# Substitutions at the interface of a nanobody and a YcfA family protein

The starting design is a 118-residue nanobody, modelled with all three CDRs against a bacterial YcfA family protein.

Target sequence: MSQADKLLAKILSGTSDKNIAFEQLCQLLIKLGFDERIRGSHHIYTKDGIEEILNLQPKQGKAKAYQVKQVREVILKYELGEQDESAL

Starting nanobody: QGQLVESGGGLVQPGGSLRLSCADAGDNLGLAATAWYRQAPGKERELVANIGPIGRIGWADFVKGRFTISRDNAKSTLYLQMNSLKPEDTAMYYCARRATFDSSIAYWGQGTRVTVSA

A model of the two together, with the target as the first chain:
Amino acid sequence: MSQADKLLAKILSGTSDKNIAFEQLCQLLIKLGFDERIRGSHHIYTKDGIEEILNLQPKQGKAKAYQVKQVREVILKYELGEQDESAL
Amino acid sequence: QGQLVESGGGLVQPGGSLRLSCADAGDNLGLAATAWYRQAPGKERELVANIGPIGRIGWADFVKGRFTISRDNAKSTLYLQMNSLKPEDTAMYYCARRATFDSSIAYWGQGTRVTVSA
């Protein structure tokens, strides 16, 4: 299993929000199809069809727990990480 | 890495039902892409049904509403309820952990045998 698979499961579980590496969270969002724009220390993520804009900023190399929660809520709301039936 | 163990296979008559179970003590199947596959003698292993990390379900065409996939996140257990069984459903049934971001299989179970005959 890839690092992205393991991180997605960890985020969906909600049990490790204080211990998510910032770079890994950013790479997961790119793998989920978000476009990244970097403005200073802020990493801004957008994706067609998704209303929310994710504005992430590291704290000592880690994602902030509330940002992990925001990412989880967007993943659940839009069912990101589900495969289309044609990809069987 | 987890370890998948299937159970619930057996011999049934046509029109009968079986419930297959798949457990993984090392991983939470309820938060992962998982699937059931089957392999009949002399045939290739084929997808039966899948369920994504959030719960989206896909079915192979031959299922035609006869099977139900579900999971119990608290027990880390995946189920396949098979109804209206036909002789052509005779196969080894495998539980699989799928990769989320491509079509690959991360690991397989050992399989449980289903035989549908008079």

Residues are numbered sequentially along each chain, not by an antibody scheme. Every structure and binding outcome here comes from computation rather than experiment.

In CDR3, F101 lies among the target's helical residues A4, D5, L28, K31 and L32, while its neighbours hydrogen-bond to target D5 and Q83. CDR2 meets an acidic loop and the helix before it: I54 rests on target I75, L76, E79 and E82, and R56 forms salt bridges with target E79 and D84. L31 of CDR1 covers target L12 and S13, and framework L47 meets the target's terminal L88.

Each trial is built on and compared with the best design so far, called the reference.

## Trial 1: R98S

The R98S variant's predicted affinity is far lower than that of the starting design. R98 in CDR3 hydrogen-bonds to target Q83, and serine is probably too short to do the same. The variant has no reliable pose, so this is an inference from the old contact.

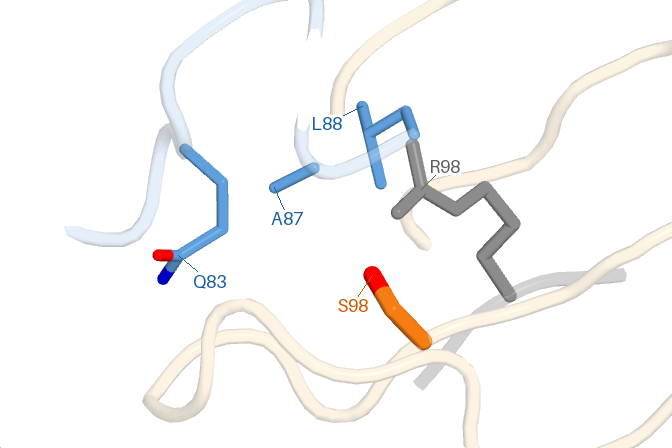
R98S near target Q83, A87 and L88, with the old side chain in gray, the new one in orange and target residues in blue. The close-ups each come from a single predicted structure, whose polar contacts are dashed; the discussion ignores those that don't recur across predictions.

## Trial 2: L31D+R56K

The L31D+R56K variant shows poorer predicted binding. Aspartate brings a charge to the CDR1 position that covered target L12 and S13. Lysine keeps the charge of binder R56 but lacks the broad guanidinium group that paired with target E79 and D84. Either could be costly, and the complex is too uncertain to show their new contacts.

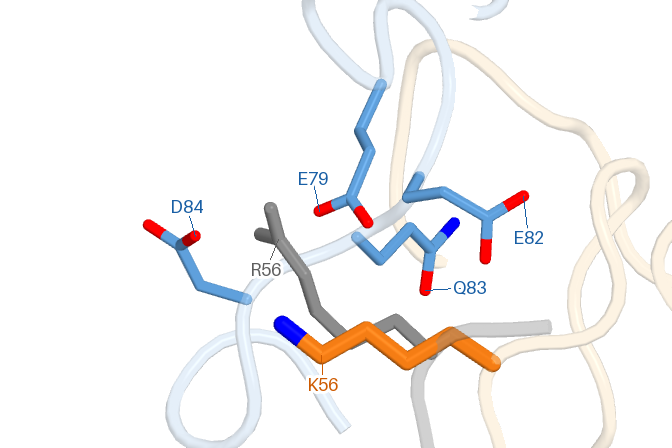
R56K beside target E79, E82, Q83 and D84.

## Trial 3: F101I

If F101I is made, binding is expected to be poorer. The CDR3 phenylalanine occupies a largely nonpolar site between target helices, lined by A4, L28 and L32. No dependable pose emerges for the variant, but a smaller, β-branched side chain would plausibly fill that space less well.

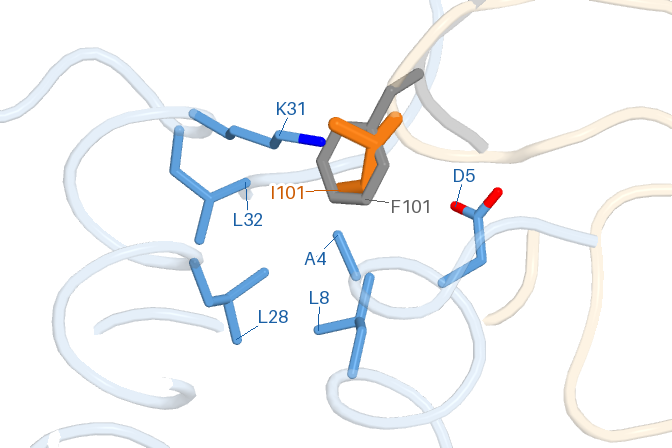
F101I among target A4, D5, L8, L28, K31 and L32.

## Trial 4: I57K+A99K

The computed affinity of I57K+A99K is about the same as the reference's. Binder I57 in CDR2 has no persistent contact, and K57 only grazes target E85. In CDR3, K99 brushes target D5 where A99 made a backbone hydrogen bond to target Q83, and binder G55 loses its backbone bond to target E82. Added positive charge near acidic residues may offset those losses. The pair is not kept.

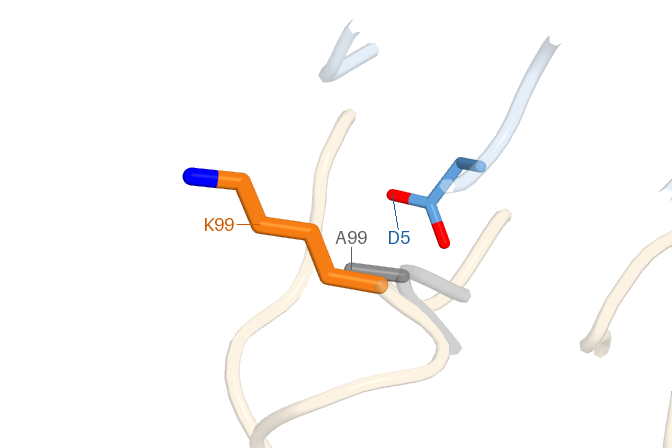
A99K near target D5.

## Trial 5: R97K

The R97K variant shows essentially unchanged binding in the prediction. R97 in CDR3 leans on target M1. Lysine makes no lasting contact, but binder A106 now meets M1, which may compensate. The starting design remains the reference.

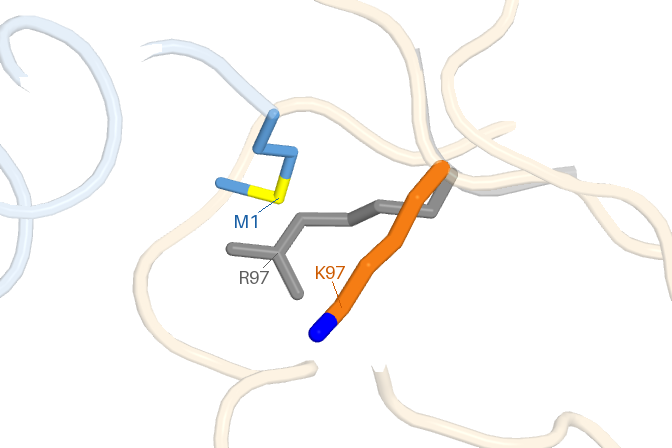
R97K near target M1.

## Trial 6: R56E

With R56E, binding is expected to be far poorer. This reverses the charge of the CDR2 residue that bridges to target E79 and D84 and lies against E82. The variant cannot be placed with confidence, but trading salt bridges for repulsion from the acidic loop is a likely explanation.

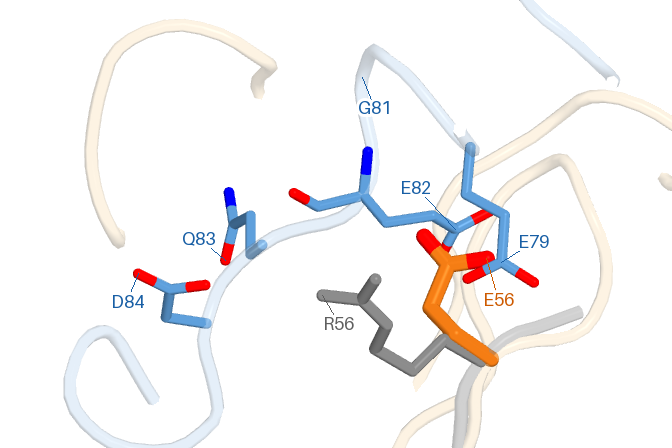
R56E laid onto the reference pose, with target E79, E82 and D84.

## Trial 7: A32Y

The A32Y variant's modelled affinity is higher than the reference's. Alanine at this CDR1 position makes no consistent contact, whereas tyrosine reaches target M1, as well as K6 and A9 on the N-terminal helix. The ring appears to add packing on a surface that a methyl group cannot reach. A32Y is carried forward into the new reference.

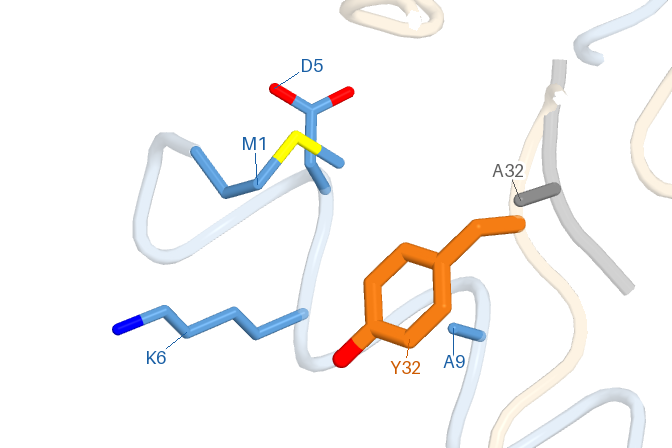
A32Y with target M1, D5, K6 and A9.

## Trial 8: I54N

The I54N variant shows much poorer predicted binding. In the reference, I54 of CDR2 sits against target L12, I75, L76, E79 and E82. Asparagine is similar in size but polar, and its amide would presumably be ill suited to the aliphatic part of this patch. There is no trustworthy pose to confirm that.

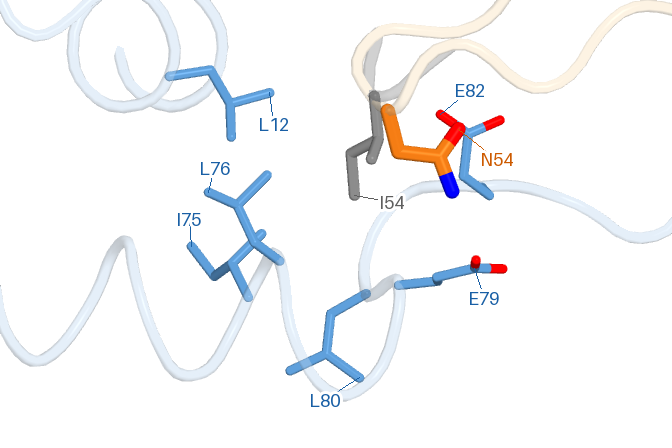
I54N laid onto the reference pose, with target L12, I75, L76, E79 and E82.

## Trial 9: G55R

If G55R is made, binding is predicted to be better. The CDR2 glycine offers only a backbone hydrogen bond to target E82. Arginine keeps it, lies along target E79 and forms a salt bridge there. Elsewhere, binder F101 gains a backbone bond to target D5, while binder I54 leaves target L12. A further positive charge facing the acidic loop probably accounts for the gain. The reference now carries A32Y+G55R.

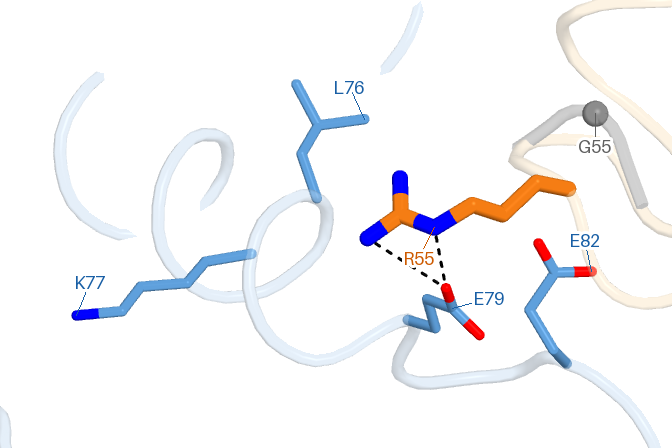
G55R with target L76, K77, E79 and E82.

## Trial 10: G30E

Predicted affinity for G30E is far lower than for the reference. G30 in CDR1 only skims target L12, and glutamate finds no stable partner. Binder P53 also loses its contact with L12, and binder F101 its backbone bond to target D5. The local contacts hardly explain so large a drop; glycine may permit a loop shape that side chains disturb.

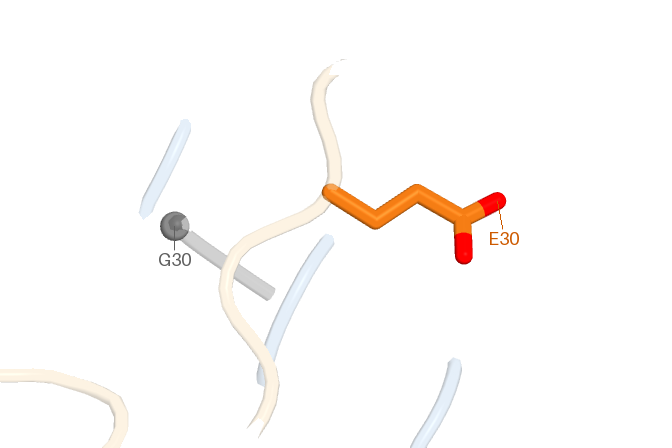
G30E with the old binder laid onto the new pose, and no target residue close enough to draw.

## Trial 11: I54Y

The I54Y variant shows far poorer computed binding. Tyrosine retains the CDR2 contacts with target L76, E79 and E82 and adds a hydrogen bond to the backbone of target L80, but it loses target I75. Packing also disappears between binder L31, P53 and R55 and target S13, L12 and E79, respectively. The larger ring seems to unsettle its neighbours. Together with I54N, this suggests a site suited to a compact aliphatic side chain.

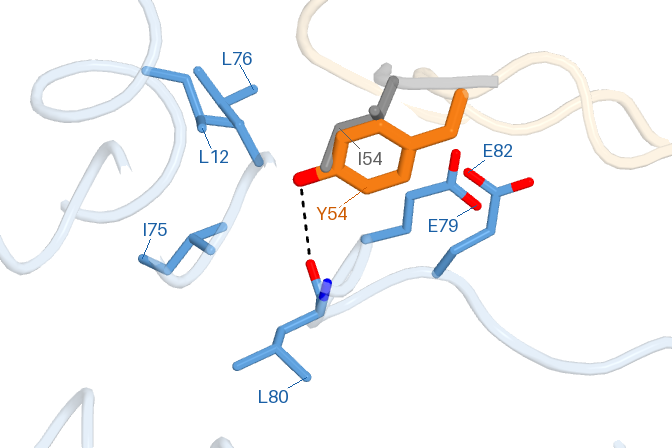
I54Y among target L12, I75, L76, E79, L80 and E82.

## Trial 12: Y32Q+T100M

With Y32Q+T100M, binding is expected to be much poorer. Glutamine in CDR1 gives up the tyrosine's contacts, which in this reference are target M1, D5 and A9. In CDR3, methionine loses threonine's side-chain hydrogen bond to target D5 and its contact with G81. It rests instead on target D5 and L8, with backbone bonds to D5 and Q83. Binder L47 and P53 also come away from target L88 and L12, respectively. Given trial 7, losing the ring probably contributes, but neither substitution is tested alone.

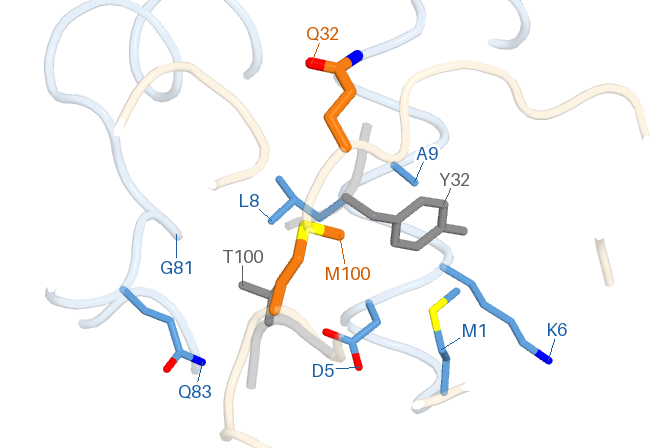
Y32Q and T100M with target M1, D5, L8, A9, G81 and Q83.

## Trial 13: G30A+F101L

The modelled affinity of G30A+F101L is far below the reference's. Alanine loses the CDR1 glycine's faint contact with target L12. Leucine in CDR3 still meets target A4, D5, L8 and K31 and picks up G81, but no longer reaches target L28 and L32. Binder Y32 slips off target D5, and binder T100 loses its side-chain bond to D5 and its contact with G81. An underfilled site would agree with F101I, and a disturbed CDR1 with G30E, so either substitution or both may be responsible.

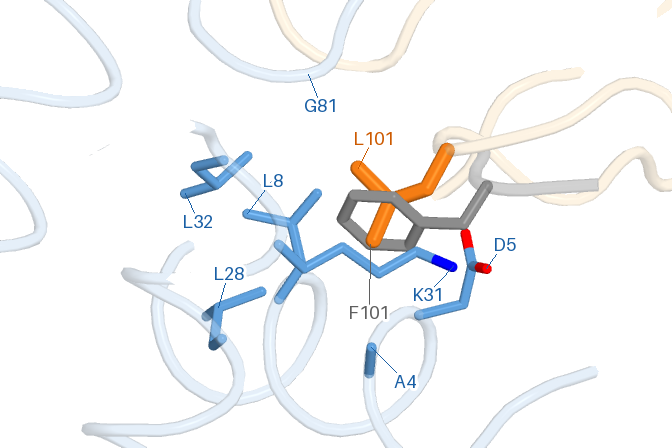
F101L among target A4, D5, L8, L28, K31, L32 and G81.

## Trial 14: R98T

The R98T variant shows much weaker predicted binding. Threonine loses the CDR3 arginine's hydrogen bond to target Q83 and makes only glancing contact with target M1. Binder Y32 also leaves target D5, and binder R56 loses its salt bridge to target E79. Changes in all three CDRs suggest that R98 helps seat the whole nanobody.

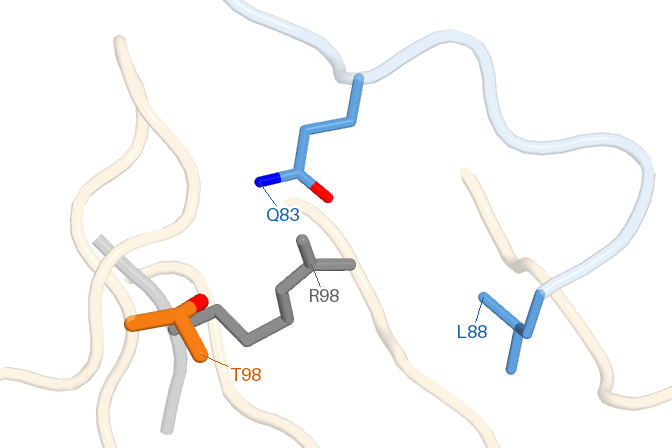
R98T near target Q83 and L88.

## Trial 15: R98S

If R98S is made on the A32Y+G55R reference, binding is expected to be far poorer. As in trial 1, no convincing pose is found. Serine and threonine can both form hydrogen bonds, so what they lack is probably arginine's reach to target Q83, its charge, or both.

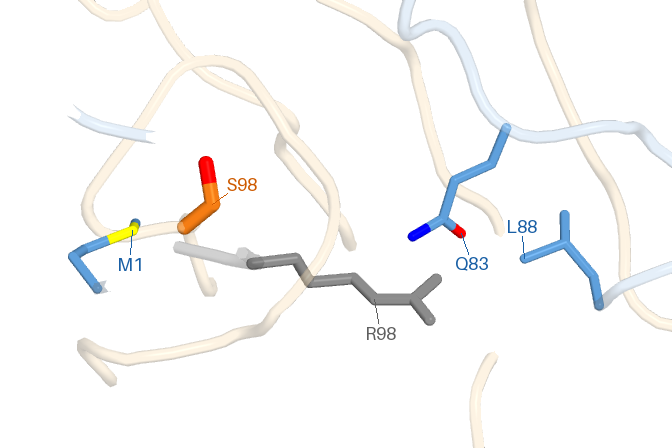
R98S laid onto the reference pose, with target M1, Q83 and L88.

## Trial 16: L31V+T100H

The L31V+T100H variant's predicted affinity is higher than the reference's. Valine in CDR1 covers the same target residues as leucine: A9, L12 and S13. Histidine in CDR3 gives up threonine's side-chain bond to target D5 but keeps the backbone bond and the contact with target G81. It adds packing against target L8 and E82, a hydrogen bond to the backbone of target L80, and a bond from its own backbone to target Q83. Binder P53 now reaches G81 too.

Histidine thus spans the target's N-terminal helix and acidic loop, a plausible source of the gain, although its effect cannot be separated from valine's. Both substitutions are kept.

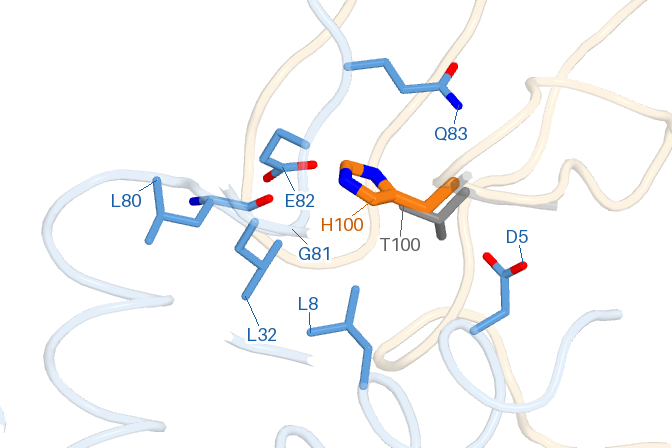
T100H with target D5, L8, L80, G81, E82 and Q83.

## The design with L31V+A32Y+G55R+T100H

The best design overall carries L31V+A32Y+G55R+T100H. It is predicted to bind far better than the start, and its interface is modelled with confidence.

Final nanobody: QGQLVESGGGLVQPGGSLRLSCADAGDNLGVYATAWYRQAPGKERELVANIGPIRRIGWADFVKGRFTISRDNAKSTLYLQMNSLKPEDTAMYYCARRAHFDSSIAYWGQGTRVTVSA

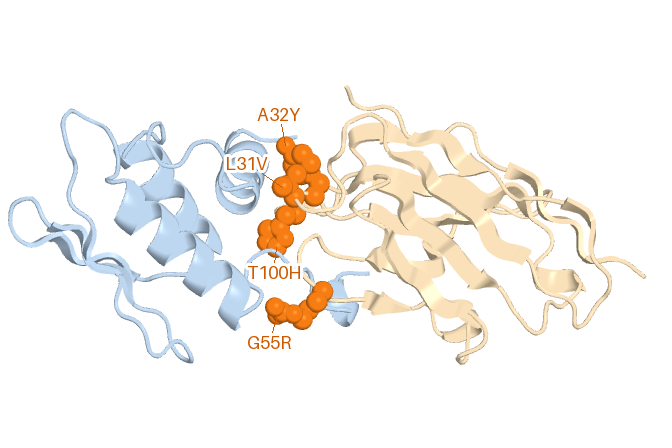
The whole final complex, with the target in pale blue, the binder in pale orange and the side chains that differ from the start as orange spheres.

## What this target wants from a binder

Facing the target's acidic loop, the predictions favor long, positive side chains: arginines at binder positions 55 and 56, which between them pair with target E79 and D84. They also favor arginine at binder position 98, although its bond to target Q83 is not among the final design's contacts.

On the target's helices, shape appears to matter as much as hydrophobicity. The favored binder residues are phenylalanine at 101, reaching target L28 and L32; isoleucine at 54, against target I75 and L76; and tyrosine at 32, along the N-terminal helix. Histidine at 100 is favored in combination with a small aliphatic residue, valine, at 31.

Lysine is tolerated without predicted benefit at binder position 97, or at 57 and 99 together. The predictions argue against an acid at 56, short polar residues at 98, a polar or bulky aromatic residue at 54, and a smaller aliphatic one at 101, and they favor leaving glycine at 30.